Side-chain recognition between a minibinder and a fungal RNase III domain

The target was an RNase III domain-containing protein from the fungal family Pleosporaceae, and the sequence used may represent a single domain. Its site combined helices and loops with a pair of short strands. No binding measurements enter this account: the structures and the effects of substitutions were all computed.

Target sequence: MSLSFTSQVLEIEAIVDYVFSKKRLAAEAAQMAAPQIAFVEDNAFKVLYNNKRLAILGEAVLARELCSAWFRMRGSHDDALSPAQWTQLRNDLISNDALAHRGYTVGIDQVIITASSTPTVSPKMVAATFGAIIGAVHEDGGDAAVHKVMQHLGFFDHALLTVTSLFFHSHPQHEQRLVMH

Starting binder, 94 residues: MSEKEKRLAEALRKLIEAAEEADKSGITDLSPEEEEFIKAVLDEHGVGIDELSKSQKSMLLVVAKDAIEEGRKFKIEFFKEKDGDILIIVEIIN

Predicted structure:
Amino acid sequence: MSLSFTSQVLEIEAIVDYVFSKKRLAAEAAQMAAPQIAFVEDNAFKVLYNNKRLAILGEAVLARELCSAWFRMRGSHDDALSPAQWTQLRNDLISNDALAHRGYTVGIDQVIITASSTPTVSPKMVAATFGAIIGAVHEDGGDAAVHKVMQHLGFFDHALLTVTSLFFHSHPQHEQRLVMH
Amino acid sequence: MSEKEKRLAEALRKLIEAAEEADKSGITDLSPEEEEFIKAVLDEHGVGIDELSKSQKSMLLVVAKDAIEEGRKFKIEFFKEKDGDILIIVEIIN
Repeated sequence: MSLSFTSQVLEIEAIVDYVFSKKRLAAEAAQMAAPQIAFVEDNAFKVLYNNKRLAILGEAVLARELCSAWFRMRGSHDDALSPAQWTQLRNDLISNDALAHRGYTVGIDQVIITASSTPTVSPKMVAATFGAIIGAVHEDGGDAAVHKVMQHLGFFDHALLTVTSLFFHSHPQHEQRLVMH
Repeated sequence: MSEKEKRLAEALRKLIEAAEEADKSGITDLSPEEEEFIKAVLDEHGVGIDELSKSQKSMLLVVAKDAIEEGRKFKIEFFKEKDGDILIIVEIIN
């Protein structure tokens, strides 16, 4: 079943909780089919291409945002996360398997426009499309938009990235007044 | 890529070329049927002709000609983007 351009864009926006300024980017992020859509943008005639380039961009964007979160994470004793913990975060959150699992959970498999020769959605396609959607958010709204989308999708809920994991071994009486659950 | 996908991609390329030529020339004649097609599409989507750029009008013109003269089927959508621009989306169905 084929979604209209409008319905597909609205579904993507609902998944990520972000309203695109350039709707083309949302639609392109989901396209794995051969081009069959033309559009007029900035007085130029363009074709909606597949999501491969956006997926490459999004993979880099996801890694950068997660790495920044890992780098900046500090506890009440100024403890930095280790490189081994970076490897853990990357594998848990942005590996192809992790992106595919989250993608199926949030419904990204339902928005992919497949080629007629490859009508069944695979985990690799879900992971790539997840990346492409993040790449589209980055191109549309920059780093701030990406951070909010990743937060909405639960990327920063990992135990290594939460302040609450540090709560129980700090000086309890005074610091508890300052710590949110 | 399937033969259907190859034919649609070629049709899309030709549509783009025709739209670019129409935009460059600036002069086209429309049959009454082509004019009614454009009016119906615009009315369906609540878009006024005066809201469209020259290039957007050129795209609609070539789509209308292809639909009426060649019988090609299209799906046409309009988005008003946050910056006020209108995005016209044309999908070739067959």

In the starting model, the binder's second strand formed backbone hydrogen bonds with target Q36, A38 and V40. Its first strand lay against target F5, T6 and K23, while its first and third helices met target F45. Each candidate was made from the working design, the best so far, and compared with it. Substitutions always refer to the binder.

1. S53->N changed a loop serine that hydrogen-bonded to target N43, and F79->E replaced a first-strand ring resting on target F5, T6, V9 and K23. The candidate was predicted to bind far worse and was dropped. No reliable complex emerged. Placing a carboxylate on a largely nonpolar patch was a plausible cause, although the two effects could not be separated.

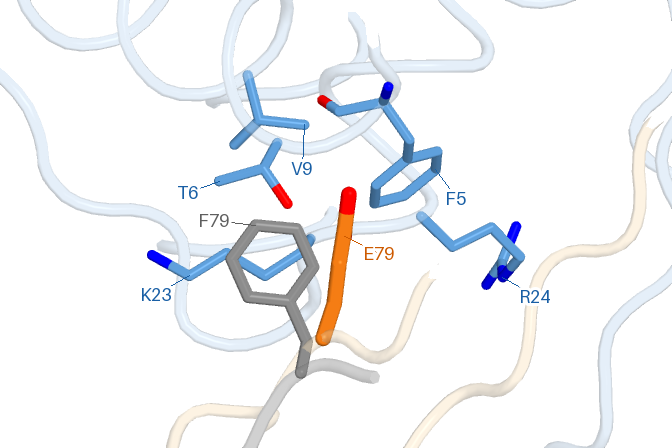
F79->E, laid onto the earlier design's pose, near target F5, T6, V9, K23 and R24, with the old side chain gray, the new one orange and target residues blue. The close-ups each come from a single predicted structure, whose polar contacts are dashed; a bond that most other predictions lack is treated as absent in the text.

2. S55->Y enlarged a third-helix residue touching target N43 and F45. E81->R reversed the charge of a first-strand glutamate that hydrogen-bonded to the backbone of target K23 and lay near target E41. In silico, the pair underperformed by a wide margin and was discarded. The binder's placement became uncertain. Tyrosine may have crowded the site, or arginine may have been unable to replace the glutamate's hydrogen bond.

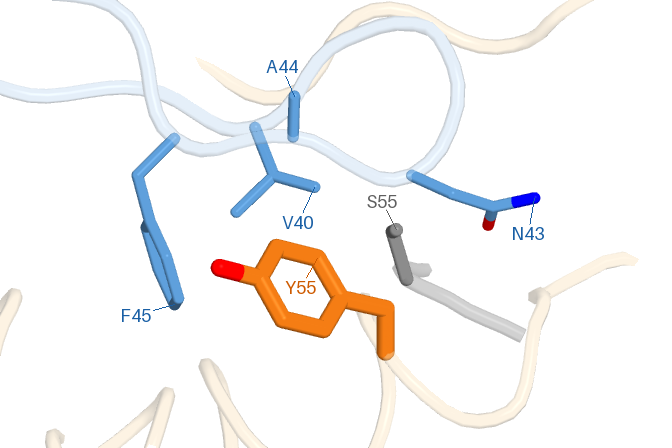
S55->Y beside target V40, N43, A44 and F45.

3. L12->K altered a first-helix leucine lying across target P35, Q36, I37, A38 and V47, while D85->S removed a second-strand charge near target D42. Together they were expected to hurt, and neither was kept. K12 retained only target I37, S85 made no lasting contact, and binder I92 lost its backbone bond to target Q36. Poorer nonpolar packing probably outweighed any relief of repulsion.

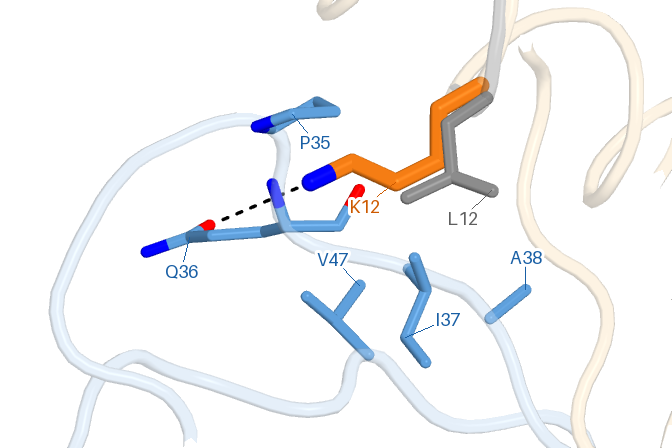
L12->K with target P35, Q36, I37, A38 and V47.

4. F79->I exchanged the ring on target F5, T6, V9 and K23 for a branched aliphatic group, and E91->I replaced a second-strand glutamate touching target I37. Predicted binding was far better, and this became the working design. I79 kept its neighbors except V9, while I91 reached target F5 as well as I37. Binder L15 also gained contact with target F45 as binder E20 and D23 left it. Isoleucine suits both strands and nonpolar surfaces, but neither substitution could be credited alone.

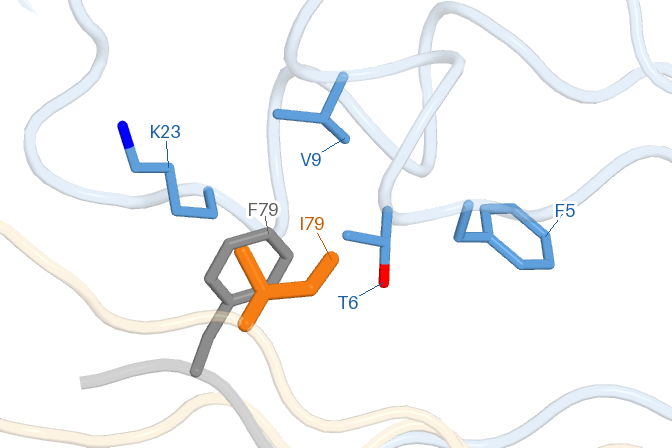
F79->I against target F5, T6, V9 and K23.

5. A19->L enlarged a first-helix alanine facing target F45, and E81->R replaced the glutamate that lay against target K23 and bonded to its backbone. The combination was expected to hurt severely and was set aside. It yielded no trustworthy pose. E81->R had now appeared twice with that result, though crowding by leucine was also possible.

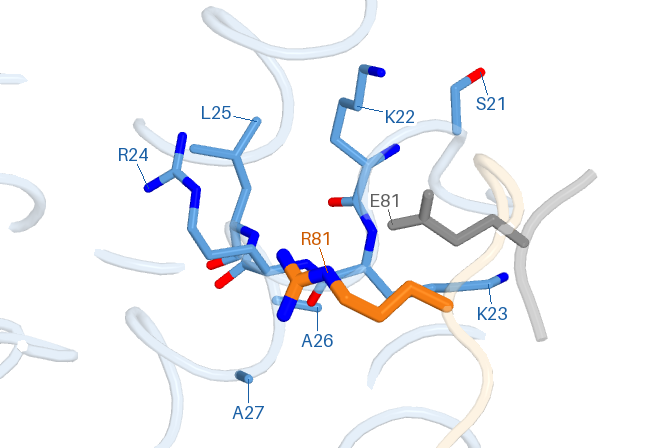
E81->R, laid onto the earlier design's pose, beside target residues S21 to A27.

6. A19->N put an amide in place of the methyl group touching target F45. This candidate underperformed in silico, so alanine stayed. N19 still met the ring, but binder V62 lost contact with it and binder M59 left target N43. A larger, polar group may have disturbed the seating of the neighboring helix.

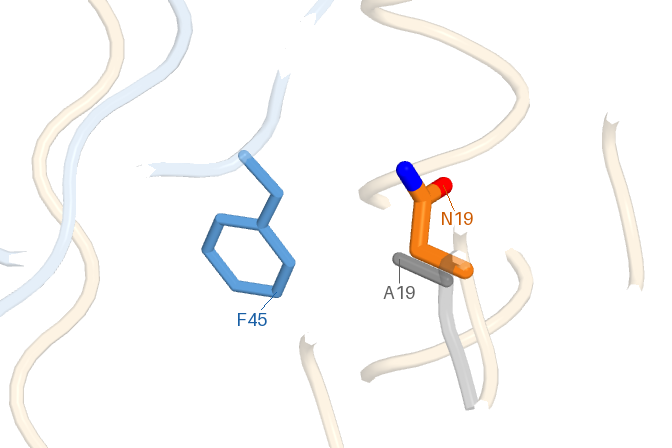
A19->N next to target F45.

7. A19->G removed that same methyl group from beside target F45. The candidate was predicted to bind better and became the working design. G19 only grazed target N43 and F45. Binder L12 regained target V47, but it had also done so with asparagine, so this was no explanation. The series suggested that space at position 19 let the helices settle around the ring, despite glycine's usual cost to a helix.

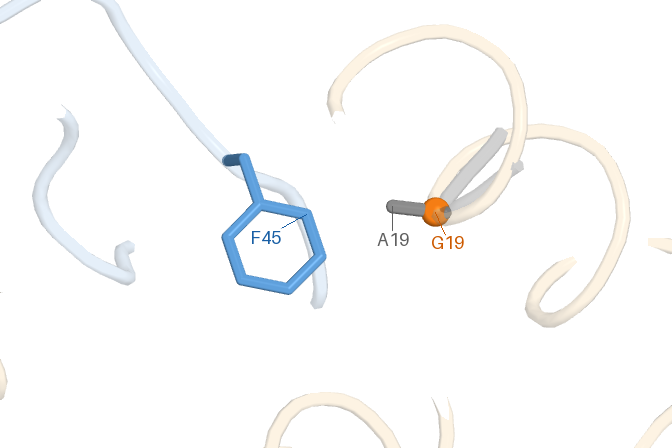
A19->G next to target F45.

8. S53->T added a methyl group to the loop serine, which by now had no persistent target contact. Predicted binding was essentially unchanged, and serine was retained. Threonine also stayed clear of the target, which probably explained the indifference.

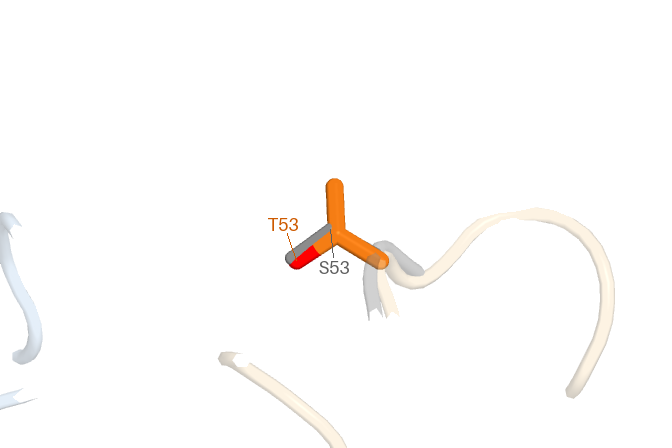
S53->T, with no target residue close enough to be drawn.

9. K4->R changed a first-helix lysine with no regular target partner, and E81->N shortened and neutralized the glutamate bonded to target K23. The pair underperformed badly in silico and was not adopted. R4 found no partner either, while N81 merely brushed target S21 and K23, without the hydrogen bond. Loss of glutamate's reach and charge seemed the likelier cause.

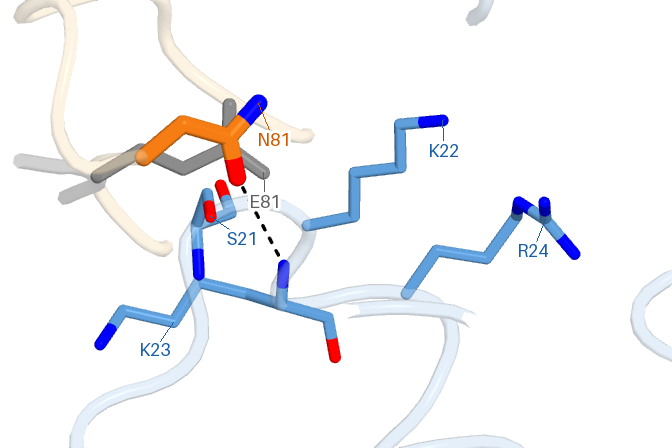
E81->N near target S21, K22, K23 and R24.

10. I88->L moved the branch point of a second-strand residue that touched target V40 and paired with its backbone. Modest as it looked, the change was expected to hurt greatly, and isoleucine stayed. L88 preserved both interactions, but binder L12 lost target I37 and A38, and binder I16 lost target F45. The local contacts did not explain the result; the new shape may have displaced the first helix.

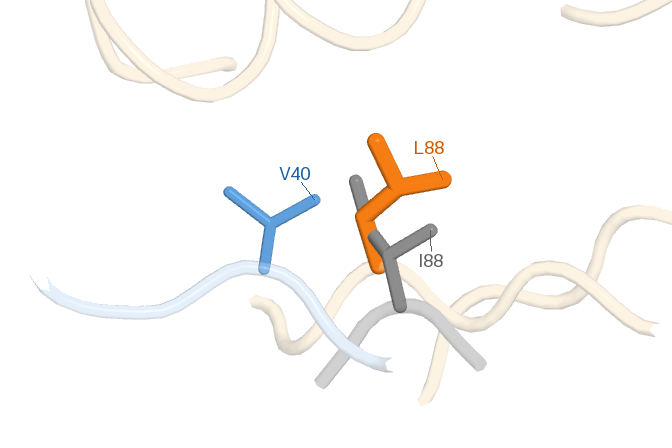
I88->L beside target V40.

11. E20->K reversed a first-helix charge that no longer had a stable target contact. It was expected neither to help nor to hurt, and was not carried forward. K20 likewise made no contact. Binder D23 lost a hydrogen bond to target N43, suggesting that this bond contributed little.

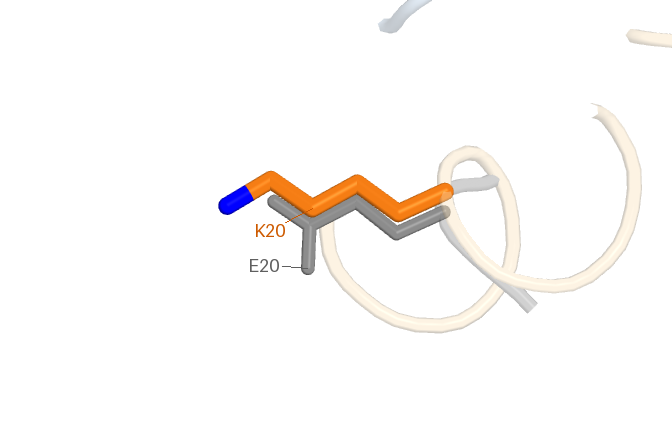
E20->K, with no target residue within drawing range.

12. L12->A truncated the leucine covering target Q36, I37, A38 and V47. A much worse binder was predicted, and leucine remained. A12 scarcely reached target P35 and I37, and binder L15 lost target F45. Together with the earlier lysine candidate, this implied that the patch needed nonpolar bulk.

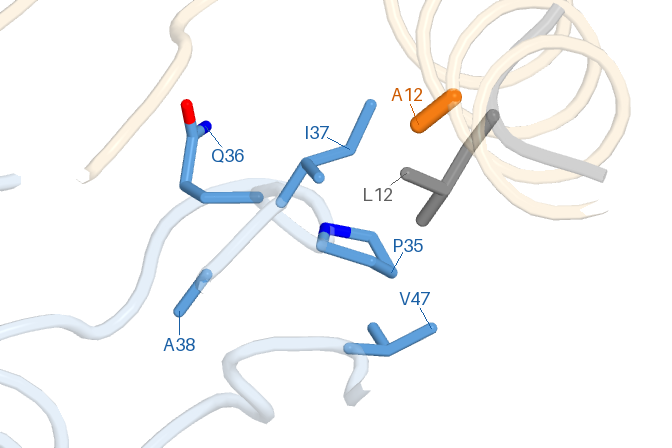
L12->A with target P35, Q36, I37, A38 and V47.

13. I91->V shortened the isoleucine that now touched target L3, F5 and I37. The candidate performed about equally in silico, leaving the working design unchanged. V91 contacted only I37, so the reach to L3 and F5 appeared dispensable.

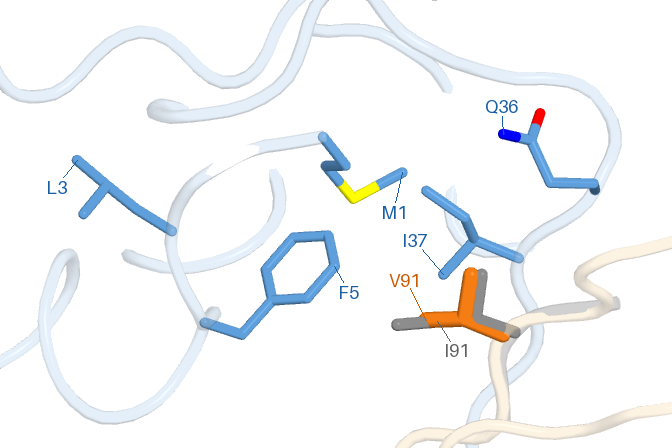
I91->V among target M1, L3, F5, Q36 and I37.

14. L15->S substituted a small polar group for a first-helix leucine resting on target F45. The candidate was predicted to bind far worse and was dropped. S15 made no sustained contact, and binder L12 shifted from target Q36, I37 and A38 onto F45. L15 had probably both covered the ring and held the helix in position.

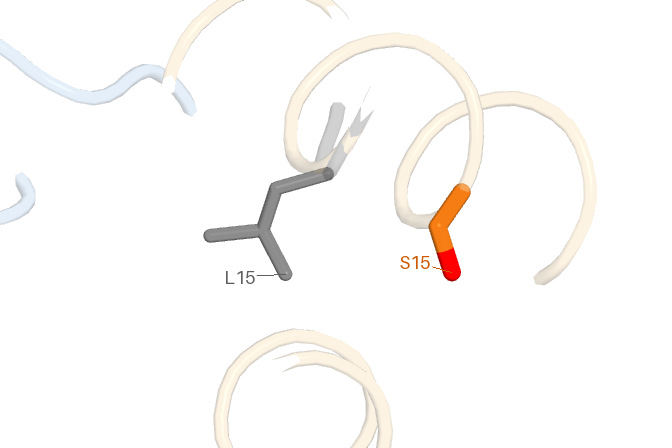
L15->S, with the old binder laid onto the new pose and no target residue near enough to be drawn.

15. S53->T revisited the noncontacting loop serine, while I91->E restored the original glutamate in place of the isoleucine on target L3, F5 and I37. No appreciable change in binding was predicted, and neither was kept. T53 remained free, E91 touched only I37, and binder S55 gained a hydrogen bond to the backbone of target N43. Since S53->T alone had been neutral, position 91 seemed permissive, pointing indirectly to F79->I as the main source of the fourth candidate's gain.

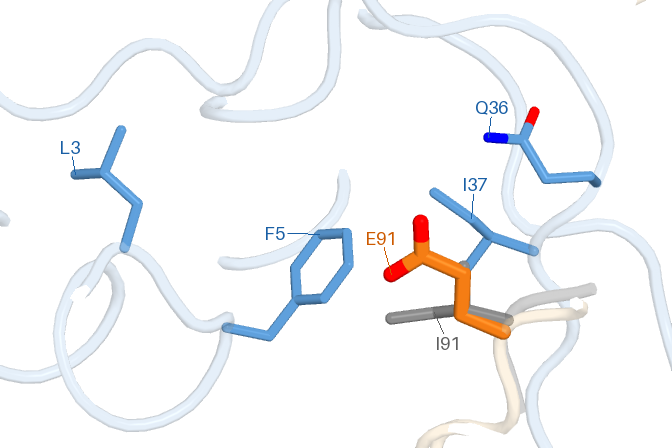
I91->E near target L3, F5, Q36 and I37.

16. S55->A removed the hydroxyl from a residue touching target N43, and E81->N again replaced the glutamate bonded to target K23. The candidate heavily underperformed in silico and was discarded. A55 still touched N43, whereas N81 lost the hydrogen bond and only skimmed K23. Every candidate lacking E81 had fared much worse, which implicated that residue, although it was never changed alone.

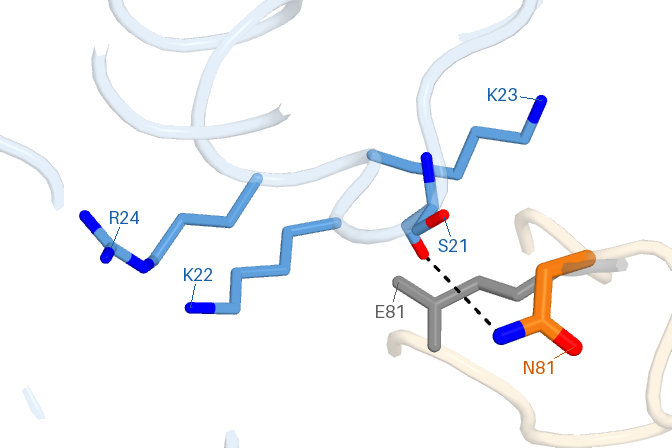
E81->N with target S21, K22, K23 and R24.

17. V62->I lengthened a third-helix valine in contact with target F45. Its expected effect was negligible, so valine stayed. I62 met the same ring, apparently with room for the extra carbon but no benefit from it.

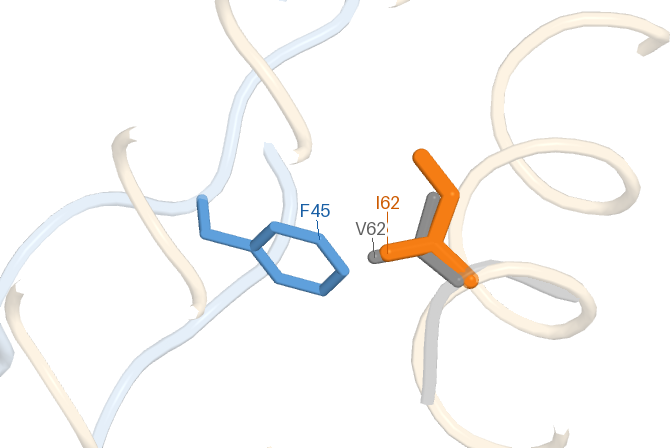
V62->I against target F45.

The best design overall was the seventh candidate, which carried A19->G, F79->I and E91->I. It was predicted to bind far better than the starting binder, with a confidently modelled interface.

Final binder: MSEKEKRLAEALRKLIEAGEEADKSGITDLSPEEEEFIKAVLDEHGVGIDELSKSQKSMLLVVAKDAIEEGRKFKIEFIKEKDGDILIIVIIIN

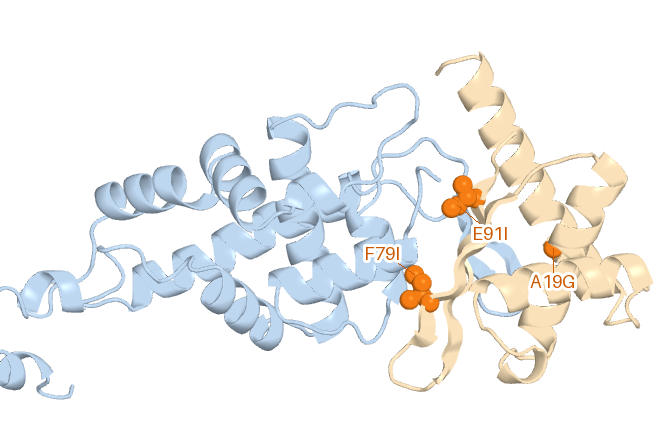
The final complex, with the target pale blue, the binder pale orange and the side chains that differ from the start as orange spheres.

For this target, the predictions favored a binder strand paired with the backbone of target Q36, A38 and V40, with isoleucine rather than leucine at binder position 88. They favored nonpolar bulk on the first helix: L12 over target Q36 to A38 and V47, and L15 on target F45. Binder I16, M59, V62 and V63 also surrounded that ring, while position 19 did best with no side chain. On the first strand, the evidence was less direct but supported I79 against target F5 and T6, and E81 bonded to the backbone of target K23.

Binder positions 20, 53, 62 and 91 tolerated the substitutions tested in the later candidates. The predictions argued against shrinking L12 or L15 and against enlarging residue 19. From paired substitutions only, they also discouraged placing charge at 12 or 79 and replacing E81.